Target, a STAS domain-containing protein from Ruegeria: MEINVIQHDGYAQLVVTGRIDSSTAPQFEGALIGQLDGATTSTLVDMTAVDFVSSAGLRVFLMGAKKVKGTAAQMILCAMNDNIRNVFKMSGFDRILSIADSLEDGVGQVSS

Starting nanobody, numbered sequentially along the chain: EVQLVESGGGLVQAGGSLRLSCVASGITVRDALLAWYRQPPGNERDWVATIMDDVEIEADSVKGRFTVSRDNAKNTLYLQMNSLEPEDTATYYCWDNQYNIWGQGTLVTVSS

Backbone model:
Amino acid sequence: MEINVIQHDGYAQLVVTGRIDSSTAPQFEGALIGQLDGATTSTLVDMTAVDFVSSAGLRVFLMGAKKVKGTAAQMILCAMNDNIRNVFKMSGFDRILSIADSLEDGVGQVSS
Amino acid sequence: EVQLVESGGGLVQAGGSLRLSCVASGITVRDALLAWYRQPPGNERDWVATIMDDVEIEADSVKGRFTVSRDNAKNTLYLQMNSLEPEDTATYYCWDNQYNIWGQGTLVTVSS
């Protein structure tokens, strides 16, 4: 799993590549929570190149949602393929996480 | 072998209460992402509630009336259903995210 952070004017884009599973979740948690902790700008999690998310990965996203709750900053997930979107739907996590269909839609939401 | 076995369904009058159980084997309920779904007669399965770690999420349609919980010592997932309405009539299933395993279901019928 690779993680690249792209700082934009007004938001950060986390580009995640590969699998978010029990072996990679600690690395992902460190990167995501580190970006969200104390953040005053929104974070866009770019899932374009993510091909697997386990329950360990879903737990990290839940931690992120809790971190931004009640703040002005947002955490928005975007560009999930159909398999990944179904994982979030089946767990009910799509009801508590902010998800955009595409990178462009996600950018629009964090820029507004 | 992973198994989920639901029980506790039955006939109940509107306004009544019922507690469903889902006994798990082959997985440890404490560490699992588990959910309740329901399938009304002639309809698709609908998500009802999810539990993972210390997070409990209920669908808006049942929020305030249904509570998901677990007993780690008995390796059992529960759904407490209060203020039941005829529209709650369905077969209720528990589901495990890790293995994508469903129980056989337990029928709940709410009479007016």

All structures and binding changes described here are computational predictions rather than measurements.

## Variant N97L

The binder's N97, in CDR3, only grazes target S55, L58 and V87. With leucine in its place, the hold on the target is predicted to tighten, and N97L enters the working design. L97 packs against target S55, and the binder's framework W102 gains contact with target M90. A nonpolar side chain probably suits this partly hydrophobic patch better than an amide does.

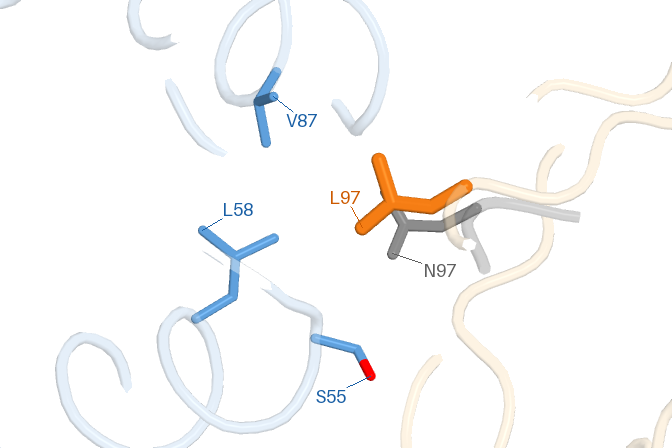
N97L beside target S55, L58 and V87, with the old side chain in gray, the new one in orange and target residues in blue. Dashes in these pictures mark polar contacts in a single prediction; the text follows the consensus of the predictions, so the two can differ.

## Variant M52L

In CDR2, M52 rests against target S55, R59 and F93. For M52L, the predicted outcome is a gain of affinity, and the swap is kept. Leucine retains target R59 and F93 and exchanges S55 for L58. Its branched shape may fit these hydrophobic surroundings better, at least in the current design.

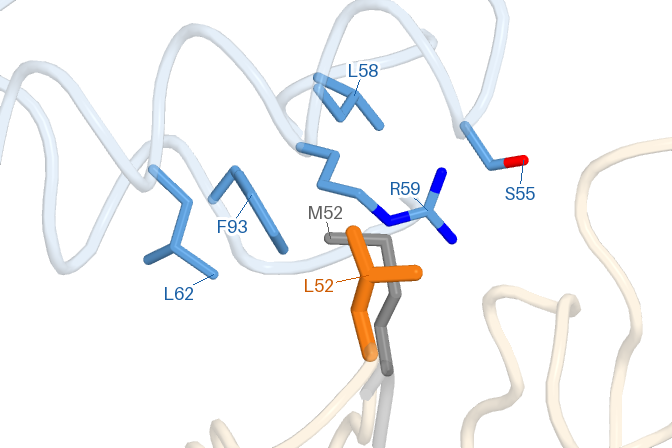
M52L with target S55, L58, R59, L62 and F93.

## Variant L52Q

Glutamine replaces the binder's L52, which contacts target L58, R59 and F93. The variant behaves in the model as a severely compromised binder, so leucine stays. Q52 forms a hydrogen bond to the backbone of target S55 but loses the leucine's packing. That bond probably cannot repay the cost of burying a polar amide among nonpolar groups.

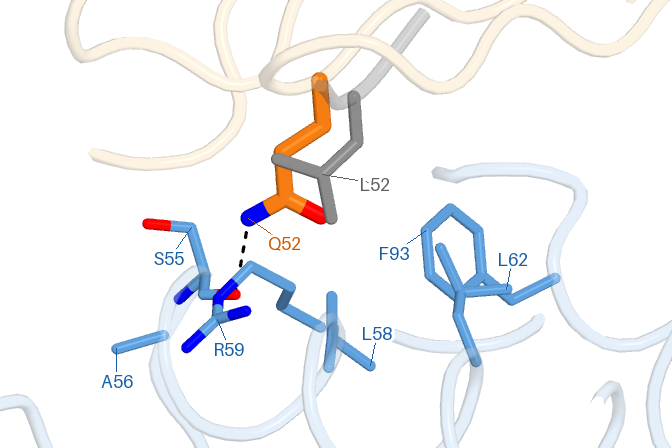
L52Q with target S55, A56, L58, R59, L62 and F93.

## Variant D53T

D53 in CDR2 lies against target R59 and forms a salt bridge with it. When threonine takes this position, the binder's grip is expected to loosen, and the working design keeps aspartate. T53 still touches the arginine but has no charge to pair with it. The likely cost is the loss of a polar interaction with nothing to replace it.

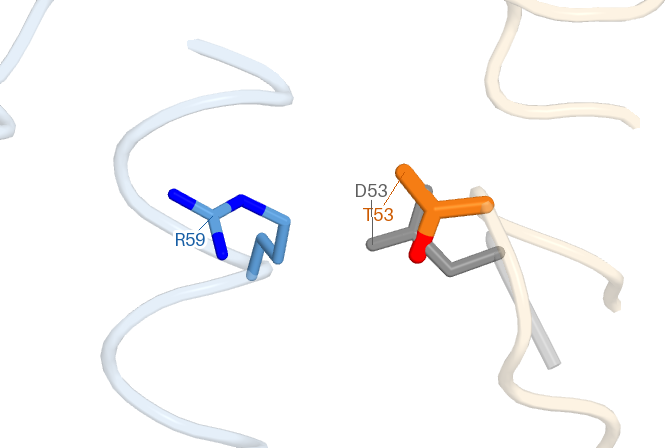
D53T next to target R59.

## Variant L33G

This swap removes the side chain of CDR1 residue L33, which sits against target S91 and F93. The predicted result is a loss of affinity, and L33 is retained. Glycine makes only glancing contact with target S55. Elsewhere, binder W47, T50 and L97 pick up contacts with target S91, F93 and L58, respectively. These apparently fail to make up for the missing leucine, and glycine may also leave the loop more flexible.

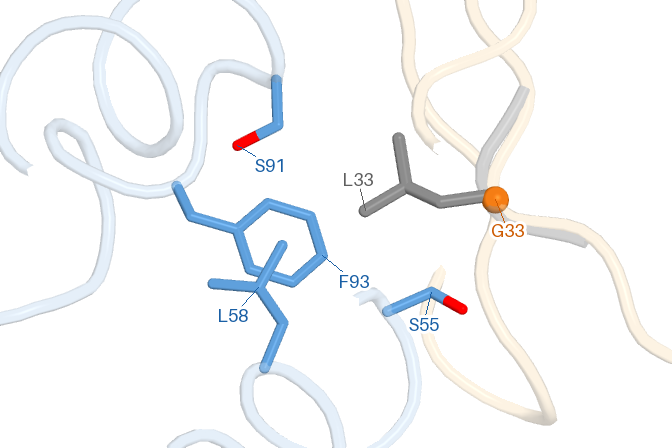
L33G with target S55, L58, S91 and F93.

## Variant D53N

The binder's D53, the salt-bridge partner of target R59, becomes asparagine, which is similar in shape but neutral. The variant is modelled as a weaker binder than the working design and is set aside. N53 stays against R59 without the salt bridge, and the neighboring bridge from binder D54 to target K66 also disappears. As with threonine, merely touching the arginine seems a poor substitute for a polar bond to it.

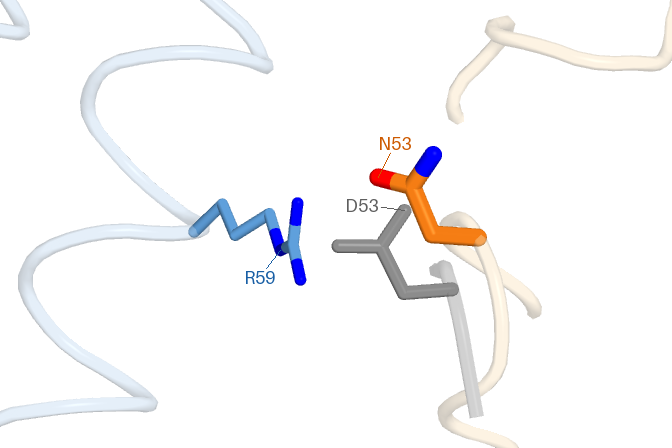
D53N next to target R59.

## Variant V55R

V55 in CDR2 makes a hydrophobic contact with L62 on a target helix. With arginine here, the binder's hold is predicted to loosen sharply, and valine remains. The variant has no reliably placed complex, so its contacts cannot explain the loss. Plausibly, a long, positively charged side chain is ill suited to a site beside target L62 and the like-charged K66.

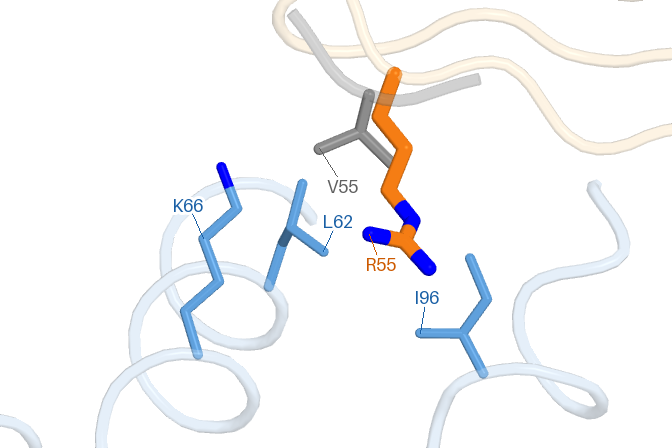
V55R with target L62, K66 and I96.

## Variant T50R

T50 in CDR2 sits against target S91 and forms a hydrogen bond to its backbone. For T50R, the computed outcome is a large loss of affinity, and the swap is dropped. The modelled binding arrangement is too uncertain to assign new contacts. Arginine may simply be too large for a place where threonine closely approaches the target's main chain.

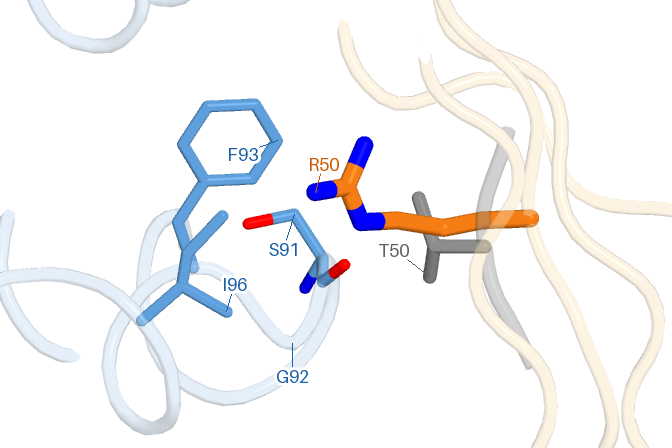
T50R with target S91, G92, F93 and I96.

## Variant L33F

Phenylalanine replaces the binder's L33, which contacts target S91 and F93. This variant behaves as a much poorer binder in the prediction, leaving the working design unchanged. F33 keeps both contacts and also reaches target S55 and L58, so the contacts alone do not account for the loss. The ring may crowd the interface. Together with L33G, this suggests a space suited to a side chain of about leucine's size.

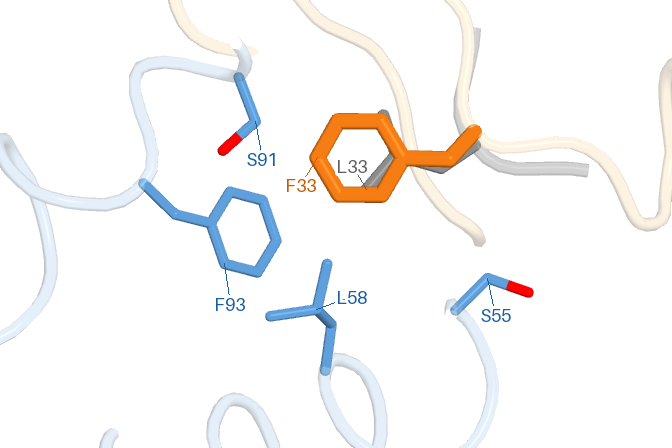
L33F with target S55, L58, S91 and F93.

## Variant E56I

E56 lies in CDR2 but has no persistent contact with the target. Provided isoleucine is present instead, binding is predicted to tighten, and E56I is carried forward. I56 likewise has no persistent partner, while binder L52 loses its contact with target F93 and binder D54 its salt bridge to target K66. These changes do not explain the gain. An indirect effect on CDR2 conformation or on the binder's charge is possible.

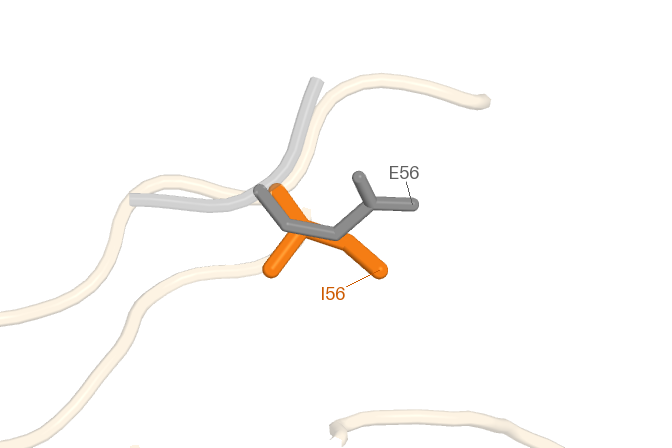
E56I, with no target residue near enough to be drawn.

## Variant Q98D

Aspartate replaces Q98, a CDR3 residue that does not consistently engage the target. The predicted outcome is higher affinity, and Q98D joins the working design. D98 nestles against target S55 and forms hydrogen bonds to both its backbone and its side chain. Binder L52 also gains packing with target L58 and F93. The short carboxylate probably suits the start of this target helix, where exposed backbone amides and the serine hydroxyl can donate hydrogen bonds.

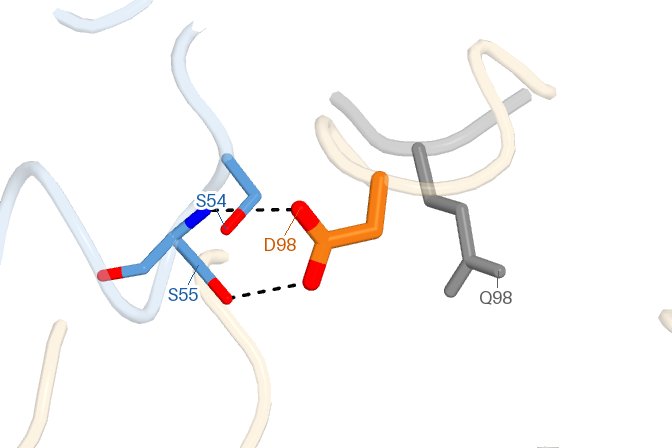
Q98D beside target S54 and S55.

## Variant D31M

D31 in CDR1, which forms a hydrogen bond to target R59 through its own backbone, becomes methionine. The variant is modelled as roughly equivalent to the working design and is not adopted. M31 makes the same bond. Because the main chain supplies this interaction, the side chain's identity probably matters little.

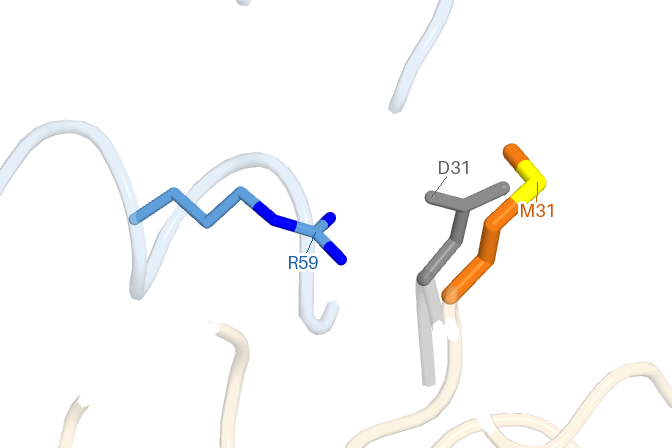
D31M next to target R59.

## Variant D53S

The binder's D53 still packs against target R59 and pairs with its charge. With serine in this position, the hold on the target is expected to stay about the same, and aspartate is retained. S53 forms a hydrogen bond to R59, and the binder's framework Y37 gains packing against target M90. A hydrogen bond, which neither threonine nor asparagine makes here, may stand in for the salt bridge. Those swaps belong to an earlier working design, however, so the comparison is imperfect.

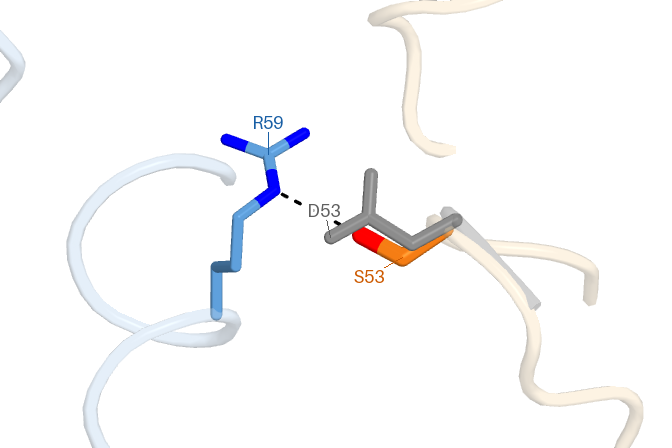
D53S next to target R59.

## Variant W95F

W95 in CDR3 lies against target M90. For the swap to phenylalanine, the prediction is a steep fall in affinity, so tryptophan stays. F95 still touches M90, but binder L33 loses target S91 and F93, and binder L52 loses target L58. New contacts arise from binder L33 to target S55 and from binder L97 to target S91. The larger indole ring may therefore support the surrounding hydrophobic packing as well as making its own contact.

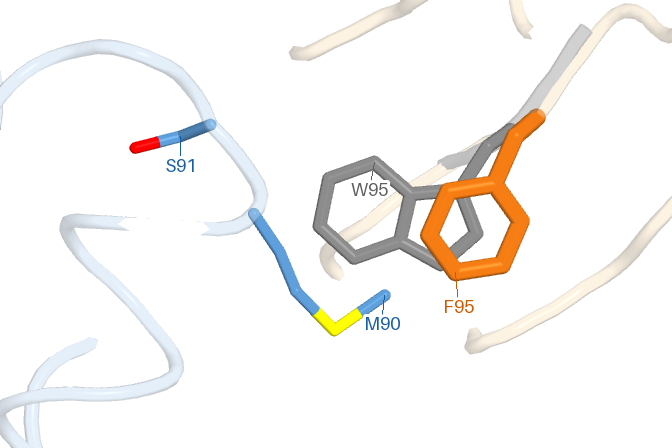
W95F beside target M90 and S91.

## Variant L52I

The binder's L52, in contact with target L58, R59 and F93, changes to its isomer isoleucine. The variant is predicted to bind about as well as the working design, which keeps leucine. I52 holds on to R59 and F93 but no longer packs against L58. The site appears to tolerate different branching as long as the side chain is hydrophobic.

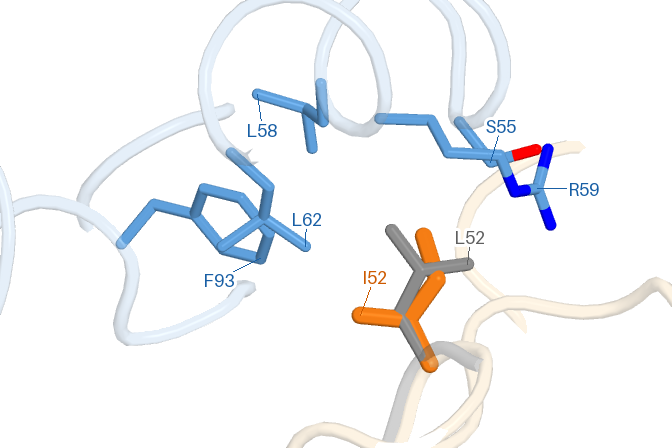
L52I with target S55, L58, R59, L62 and F93.

## Variant L52M

This swap restores the original methionine in place of binder L52, which touches target L58, R59 and F93. With methionine back, the predicted grip is essentially unchanged, and leucine remains. M52 contacts target R59 and F93 but not L58. The earlier advantage of leucine thus seems to depend on the rest of the binder, which now includes E56I+Q98D. The contacts do not show why.

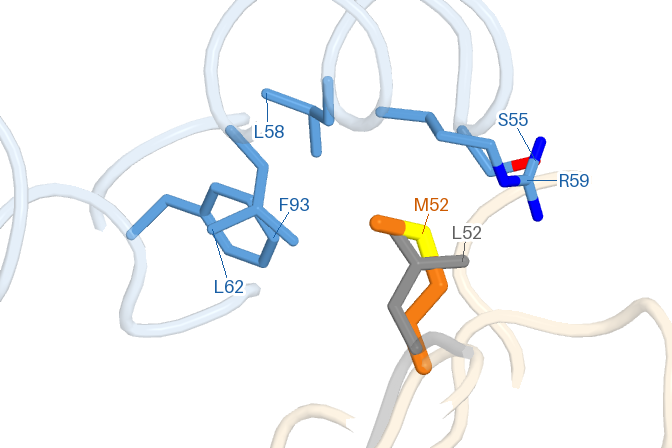
L52M with target S55, L58, R59, L62 and F93.

## Final design and target preferences

The best design overall carries M52L+E56I+N97L+Q98D: EVQLVESGGGLVQAGGSLRLSCVASGITVRDALLAWYRQPPGNERDWVATILDDVIIEADSVKGRFTVSRDNAKNTLYLQMNSLEPEDTATYYCWDLDYNIWGQGTLVTVSS

It is predicted to bind far better than the starting nanobody, and its interface is modelled with confidence.

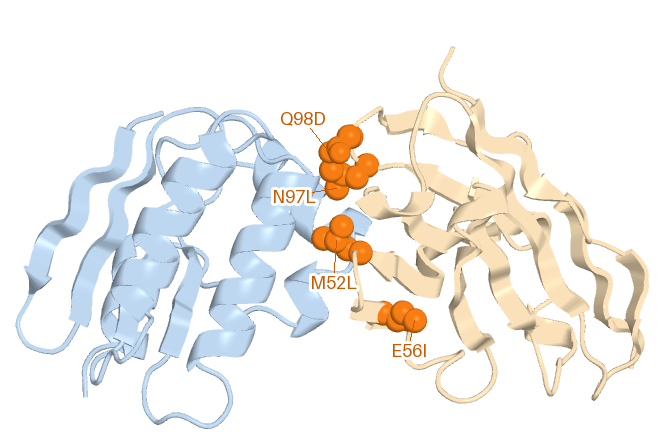
The whole final complex, with the target in pale blue, the binder in pale orange and side chains that differ from the start as orange spheres.

The predictions favor a binder that covers the target's largely helical patch around L58, M90 and F93 with closely fitted hydrophobic side chains. On the binder, this means leucine at 33, tryptophan at 95, and leucine, isoleucine or methionine at 52, with L97 against target S54 and S55. Binder V55 covers target L62, and binder I57 meets target F93 and I96. The nanobody framework also contributes, with Y37 and W102 engaging target M90, and W47 lying against target G92 and R95.

Around this patch, the favored polar side chains are short and have a specific partner. Binder T50 bonds to the backbone of target S91, binder D98 to target S55, and aspartate or serine at binder position 53 to target R59. Binder D54 pairs with target K66 in the final model, although that bridge comes and goes among variants. Isoleucine is preferred to glutamate at binder position 56 without an evident contact, and position 31 accepts aspartate or methionine.

The predictions disfavor arginine at binder positions 50 and 55, glutamine at 52, and side chains at 53 that touch target R59 without bonding to it. They also argue against resizing the central hydrophobic residues, whether by placing glycine or phenylalanine at binder position 33 or by shrinking W95 to phenylalanine.